The target is a YraN family protein from Paracoccaceae.

Target sequence: MSGLVSYLSGLSAEQSVTMHYEARGCRTECQRWRGRHGEIDLITRDGADLVFVEVKKSKDFLRAAERVTRAQVQRIQATIFEFLEAQPNGQLTPFRFDVALVNAKGEMQIIENALAY

Starting minibinder sequence: MHKFRKGPLTKEQQQEELREIRAEMEEYAETMPPGDAIIEAWLLMLIALAAYHDGPPEFRREIAAIYRDIRREILAAA

Predicted structure:
Amino acid sequence: MSGLVSYLSGLSAEQSVTMHYEARGCRTECQRWRGRHGEIDLITRDGADLVFVEVKKSKDFLRAAERVTRAQVQRIQATIFEFLEAQPNGQLTPFRFDVALVNAKGEMQIIENALAY
Amino acid sequence: MHKFRKGPLTKEQQQEELREIRAEMEEYAETMPPGDAIIEAWLLMLIALAAYHDGPPEFRREIAAIYRDIRREILAAA
């Protein structure tokens, strides 16, 4: 899914990111999953790995990235572990956390986080 | 606090930027609890990759590699 197609179709940033992962062969697990500690914008599967995605949109990528705060990361981490508790392998489930930045033109940049948790 | 360079970077500027990013992450490791230091280093990586979204792929991979090195060092010392 290109930024131009997303822009012309009027898709939300979250829908555009979801379609991007699906086009790459990922299977959407959940959107806007709400736990006790917070909400995850997108949960998808890349093979055996769960991928938790935070979507940030702004005028440009730098401004979008600046909207990610330490407090938000801490809440997302707690929410990820909450989600993993319900998985068959619990905390042993392989996962990663990605940030999807979307600019005003609907272009996106995926920053994959290689955190081992 | 970190000030990102504007426009295309020469290879010398890329190396200077990488040294500055590493030094800043190392300062986090020295002045913060391990968990906080990892989060701050990760945030710096995120913002740097966004600032240099049009940068050379190798330069961008080196930014991410610095974060992974620093995280590993922090965890090993904990």

All structures and binding effects here are computed rather than measured, so they may be mistaken.

## Round 1: E40R

Does E40R damage binding? It does; predicted binding suffers badly. Glu40, in the binder's second helix, forms a salt bridge with the target's Arg70, and with arginine there the complex cannot be modelled reliably. Like charges probably repel where opposite ones attracted. The starting design remains the current lead.

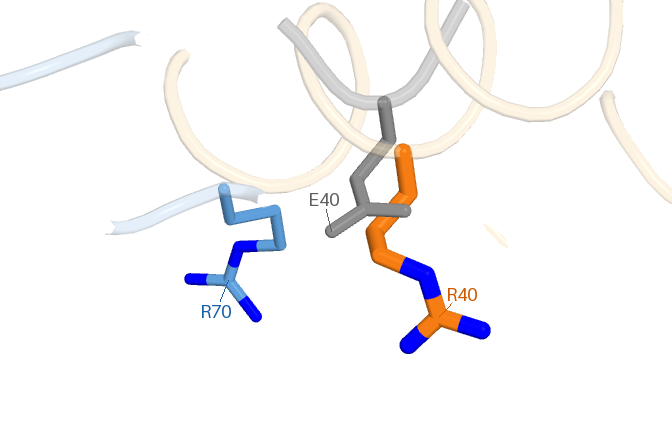
E40R near the target's Arg70, with the old side chain gray, the new one orange and target residues blue. Throughout, dashed lines are the polar contacts of just the one model drawn; only those that persist from model to model count as bonds in the text.

## Round 2: D36Y

Is D36Y favourable or unfavourable? Neither; it looks neutral in the prediction and is not kept. The binder's Asp36, on the same helix, lies against the target's Arg70 and forms another salt bridge to it. Tyrosine only grazes Arg70 and Gln74, which suggests that this bridge is dispensable.

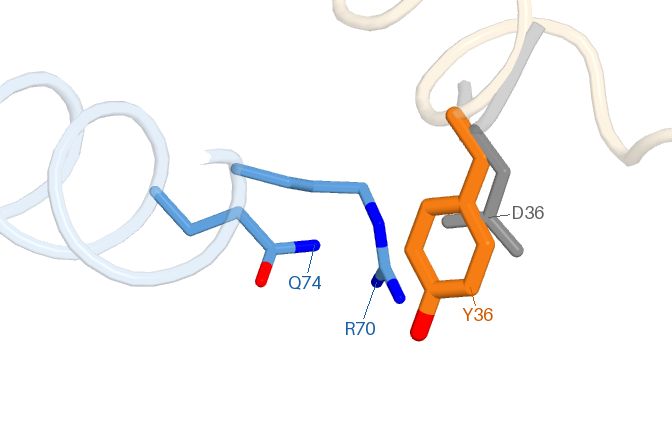
D36Y beside the target's Arg70 and Gln74.

## Round 3: E40Q and L43F

Do E40Q and L43F together impair binding? Yes, predicted binding is severely impaired, and both are dropped. Glutamine removes the charge that pairs the binder's Glu40 with the target's Arg70, while phenylalanine adds bulk where the binder's Leu43 meets the target's Val68 and Arg70. No dependable complex emerges, and either mutation could be responsible.

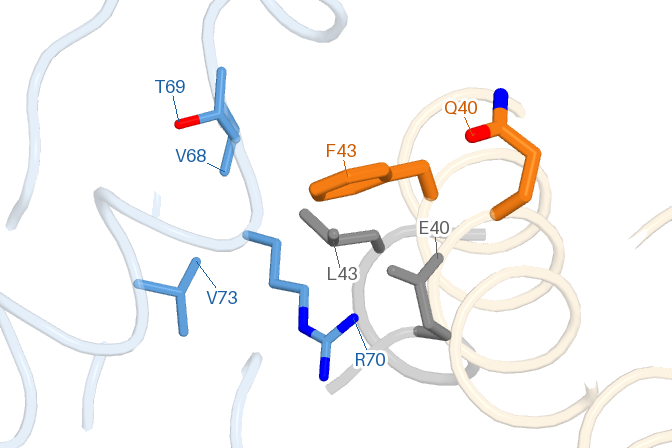
E40Q and L43F with the target's Val68, Thr69, Arg70 and Val73.

## Round 4: R71H

Which direction does binding move with R71H? Nowhere; the prediction stays about flat. Arg71, in the binder's third helix, only brushes the target's Leu115, Ala116 and Tyr117, and histidine brushes Leu115 alone. Such marginal contacts seem to matter little, and the current lead stands.

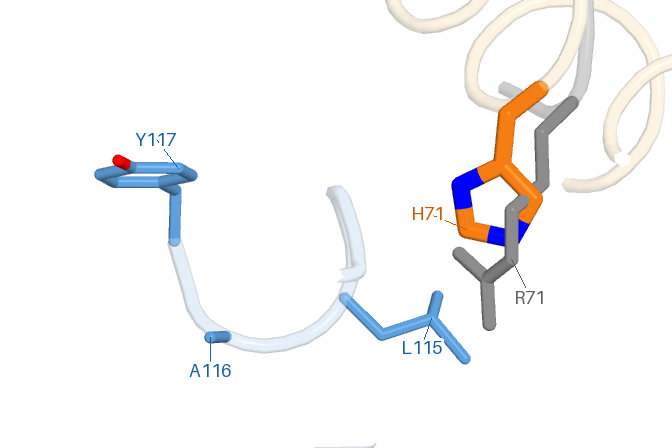
R71H near the target's Leu115, Ala116 and Tyr117.

## Round 5: A50L

Is A50L an upgrade over the current lead? No, it is a large predicted downgrade and is discarded. Ala50, in the binder's second helix, rests against the target's Phe61, but with leucine the model finds no convincing placement for the binder. The larger side chain probably does not fit.

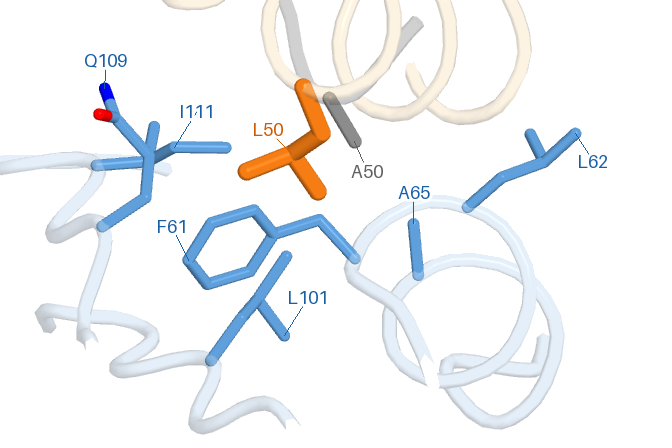
A50L among the target's Phe61, Leu62, Ala65, Leu101, Gln109 and Ile111.

## Round 6: E40K

Does E40K damage binding? It does; computed binding falls sharply, so the binder keeps Glu40. Lysine puts a positive charge where glutamate paired with the target's Arg70, and again no reliable complex results. Every replacement tried here removes the negative charge, which points to that salt bridge as an anchor.

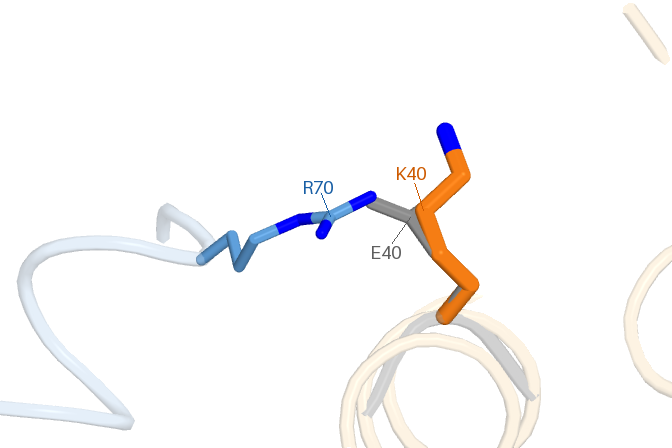
E40K near the target's Arg70, with the variant laid onto the earlier design's pose.

## Round 7: A64R

Is A64R favourable or unfavourable? Favourable, by the prediction, and it joins the current lead. Ala64, in the binder's third helix, has no lasting contact with the target, whereas the longer arginine just reaches the target's Ile110 and Ile111.

Elsewhere, the binder's Asp36 gains a hydrogen bond to the target's Gln74 but lies less closely against Arg70, and the binder's Ile39 loses contact with Gln74. These small shifts do not clearly explain the gain.

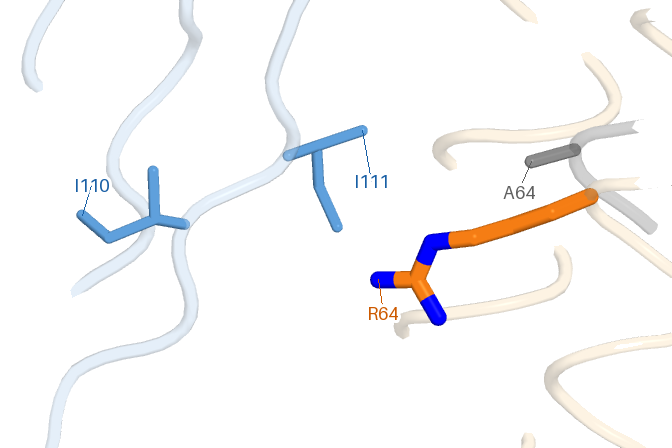
A64R beside the target's Ile110 and Ile111.

## Round 8: L46T and A51V

Do L46T and A51V together impair binding? Yes, heavily, in the prediction, and neither is kept. In the binder's second helix, Leu46 nestles among the target's Ala65, Val68, Val99 and Ile111, while Ala51 skims the target's Leu62. The variant gives no trustworthy complex. Small, polar threonine may suit that hydrophobic patch poorly, but valine could also be at fault.

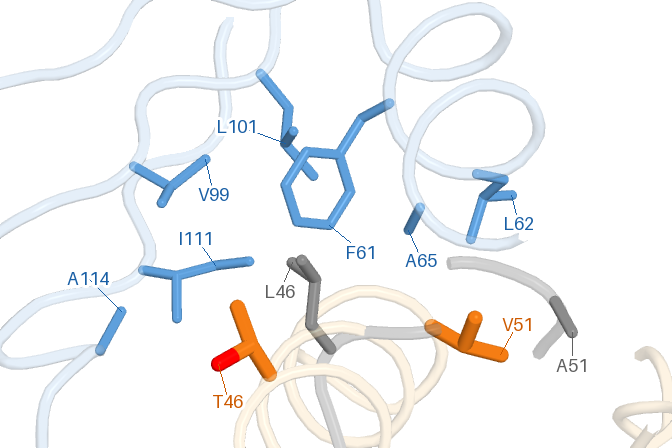
L46T and A51V with the target's Phe61, Leu62, Ala65, Val99, Leu101, Ile111 and Ala114.

## Round 9: L46I

Which direction does binding move with L46I? Downward, according to the model, so the binder keeps Leu46. Isoleucine holds on to the target's Ile111 and adds Ala114, but loses Ala65, Val68 and Val99. It is similarly hydrophobic but branches nearer the backbone, so it may fill the patch less well.

New contacts from the binder's Phe4, Asp36 and Trp42 evidently do not compensate, and Asp36 loses its hydrogen bond to the target's Gln74.

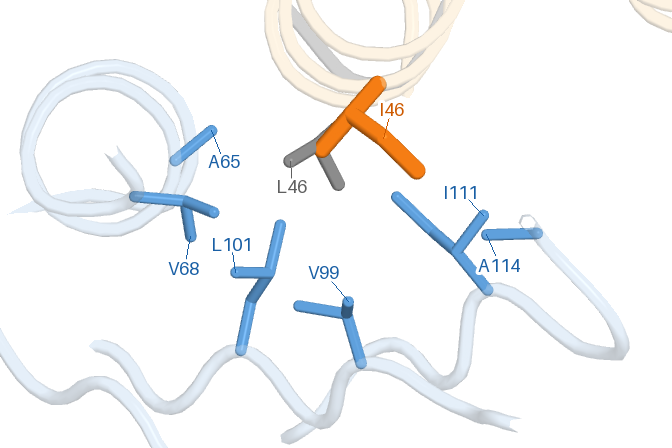
L46I among the target's Ala65, Val68, Val99, Leu101, Ile111 and Ala114.

## Round 10: I47R

Is I47R an upgrade over the current lead? Yes, it is a large predicted upgrade and is carried forward alongside A64R. Ile47, in the binder's second helix, contacts only the target's Ala65, while arginine stretches across Leu62, Ala65 and Glu66.

The wider coverage of this target helix probably helps, and the positive charge may suit Glu66, though no salt bridge appears. The binder's Phe4 also settles against the target's Leu62, while Asp36 gives up its hydrogen bond to Gln74.

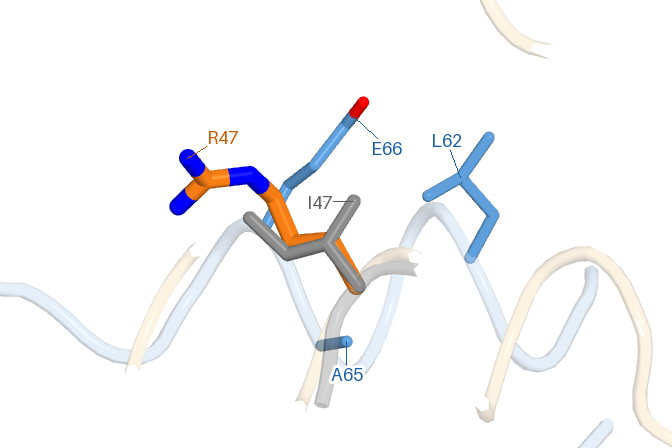
I47R alongside the target's Leu62, Ala65 and Glu66.

## Round 11: L46I

Does L46I damage binding now that the binder carries Arg47? It doesn't; predicted binding is about stable, and the current lead is unchanged. Isoleucine again loses leucine's contacts with the target's Ala65, Val68 and Val99, keeping only Ile111. Perhaps Arg47 makes the interface more forgiving, but the contacts do not establish why the cost disappears.

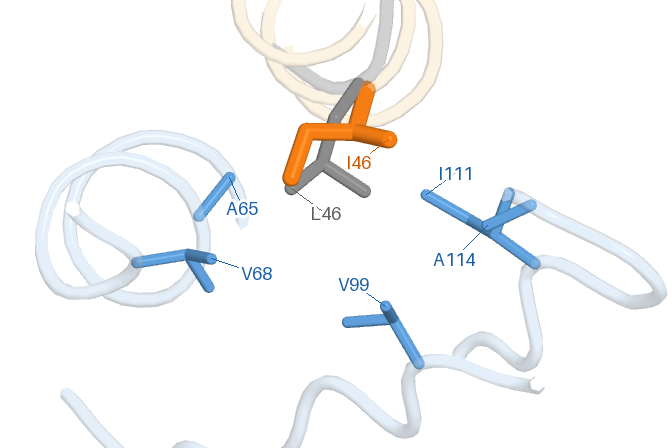
L46I with the target's Ala65, Val68, Val99, Ile111 and Ala114.

## Round 12: D36W

Is D36W favourable or unfavourable? Unfavourable in the model, so the binder keeps Asp36. Tryptophan still leans on the target's Arg70 but cannot form aspartate's salt bridge. The binder's Trp42 loses the target's Leu115, and the binder's Arg47 trades its Glu66 contact for a hydrogen bond to the backbone of the target's Val68.

Tyrosine gave up the same bridge at no clear cost in an earlier design, so the larger ring may be unsettling the wider interface.

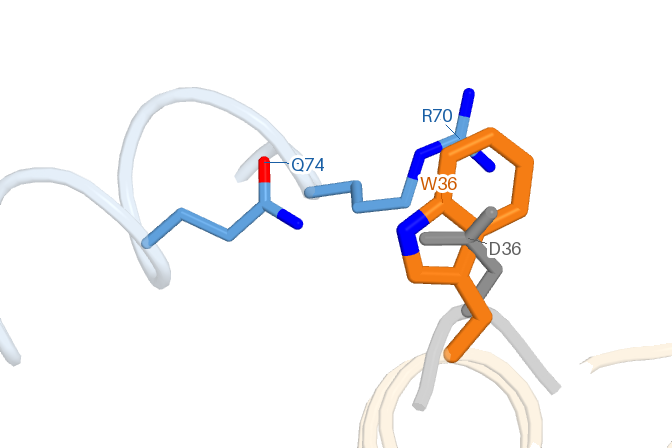
D36W beside the target's Arg70 and Gln74.

## Round 13: L46F

Does L46F impair binding? Yes, predicted binding is greatly impaired, and leucine stays. Phenylalanine retains the contacts with the target's Ala65, Val68, Val99 and Ile111 and adds Leu101. The binder's Arg47 again leaves the target's Glu66 and bonds to the Val68 backbone. The contacts alone do not explain so large a drop, though the rigid ring may crowd the patch.

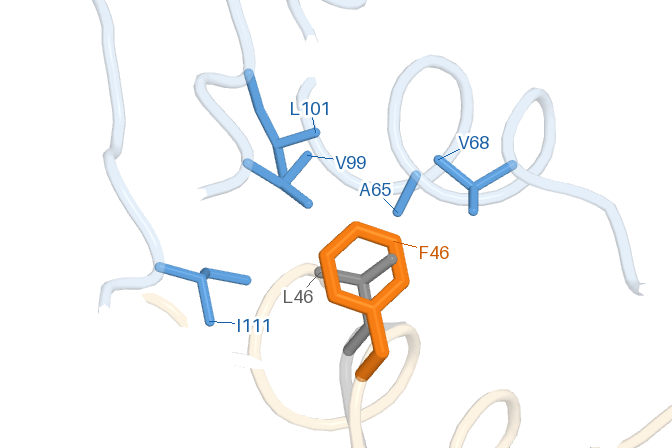
L46F among the target's Ala65, Val68, Val99, Leu101 and Ile111.

## Round 14: R47Y

Which direction does binding move with R47Y? Nowhere much; the computed result is about level, and the binder keeps Arg47. Tyrosine loses the target's Leu62, retains Ala65 and Glu66, and hydrogen-bonds to the backbone of Val68. Since an uncharged residue does about as well, reach and a polar tip may matter more here than charge.

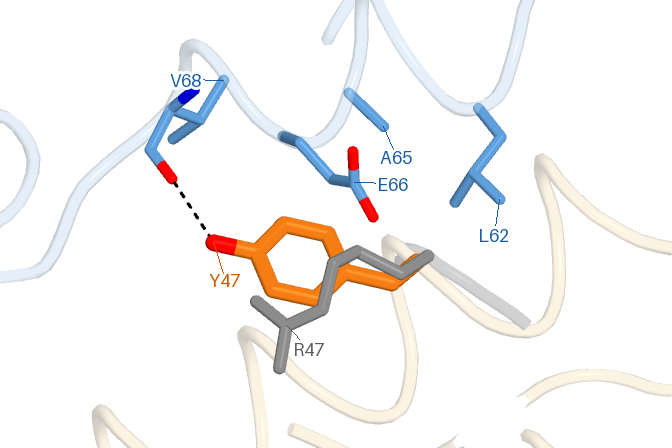
R47Y with the target's Leu62, Ala65, Glu66 and Val68.

## Round 15: W42F and R71A

Are W42F and R71A together an upgrade over the current lead? Yes, they are a predicted upgrade, and both are adopted. Trp42, in the binder's second helix, contacts the target's Val68, Val73, Phe97, Val99, Ala114 and Leu115 and hydrogen-bonds to the Ala114 backbone. Phenylalanine keeps only the nonpolar contacts with Val73, Ala114 and Leu115.

The binder's Arg71 merely grazes the target's Ala116, whereas alanine sits against Tyr117. The binder's Tyr67 and Arg68 also close on Tyr117, and its Arg64 gains a hydrogen bond to the backbone of the target's Asn113. Smaller side chains may let the target's terminal loop settle against the third helix, but neither mutation can be credited alone.

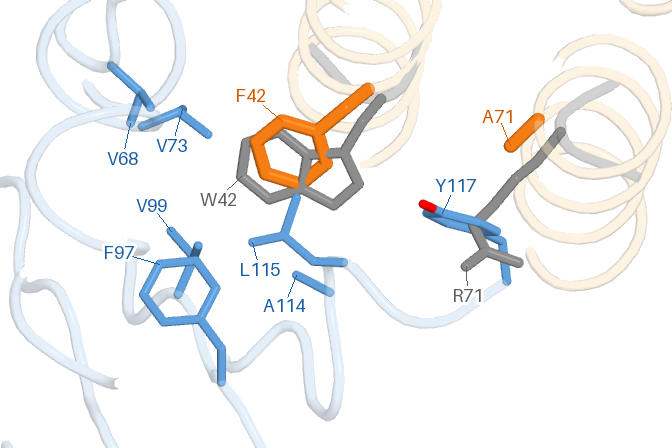
W42F and R71A with the target's Val68, Val73, Phe97, Val99, Ala114, Leu115 and Tyr117.

## Round 16: Y67F

Does Y67F damage binding? It does; predicted binding suffers, so tyrosine stays. Tyr67, in the binder's third helix, lies against the target's Tyr117 and hydrogen-bonds to the backbone of Leu115. Phenylalanine preserves the ring contact but lacks the hydroxyl, whose bond probably helps hold the loop. The binder's Arg60 also gains a hydrogen bond to the target's Gln109, while Leu49 loses its backbone bond to that residue.

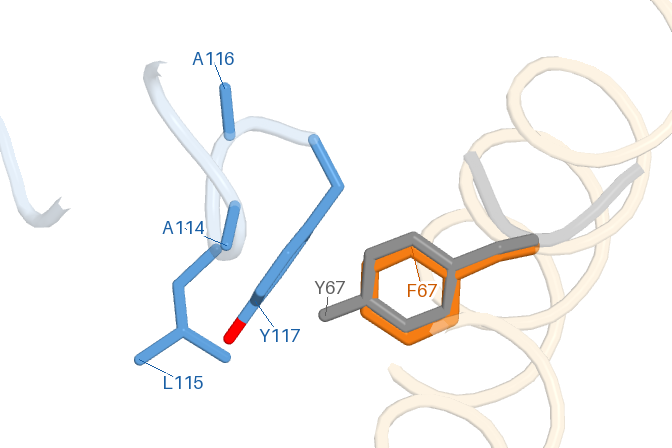
Y67F beside the target's Ala114, Leu115, Ala116 and Tyr117.

## What this target wants

The best design carries W42F, I47R, A64R and R71A. It is predicted to bind far better than the start, with a confidently modelled interface.

Final sequence: MHKFRKGPLTKEQQQEELREIRAEMEEYAETMPPGDAIIEAFLLMLRALAAYHDGPPEFRREIRAIYRDIAREILAAA

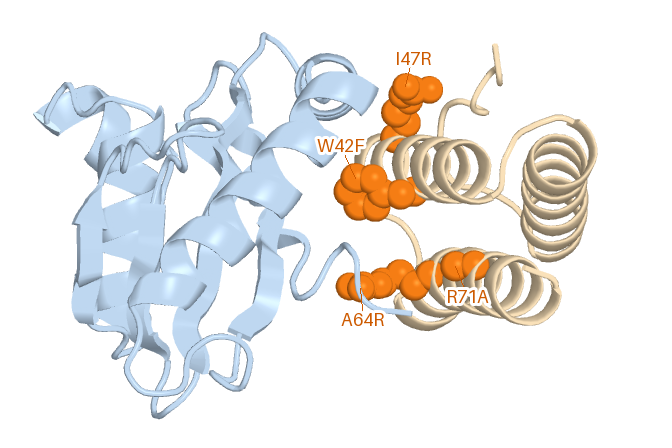
The whole final complex, with the target pale blue, the binder pale orange and side chains that differ from the start as orange spheres.

Along the binder's second helix, the predictions favour glutamate at 40 to pair with the target's Arg70, supported by the less critical Asp36. They favour a hydrophobic face of Phe42, Leu43 and Leu46, with small Ala50 against the target's Phe61. Position 47 suits a long, polar-tipped residue, arginine or tyrosine, lying across the target's Ala65 and Glu66.

On the third helix, they favour Arg64 and Tyr67, which hydrogen-bond to the backbone of the target's terminal loop. Alanine at 71, tested only together with Phe42, fits against the target's Tyr117.

They argue against positive charge at binder position 40, tryptophan at 36, phenylalanine at 46, leucine at 50 and removing the hydroxyl at 67. Isoleucine at 46 is at best neutral.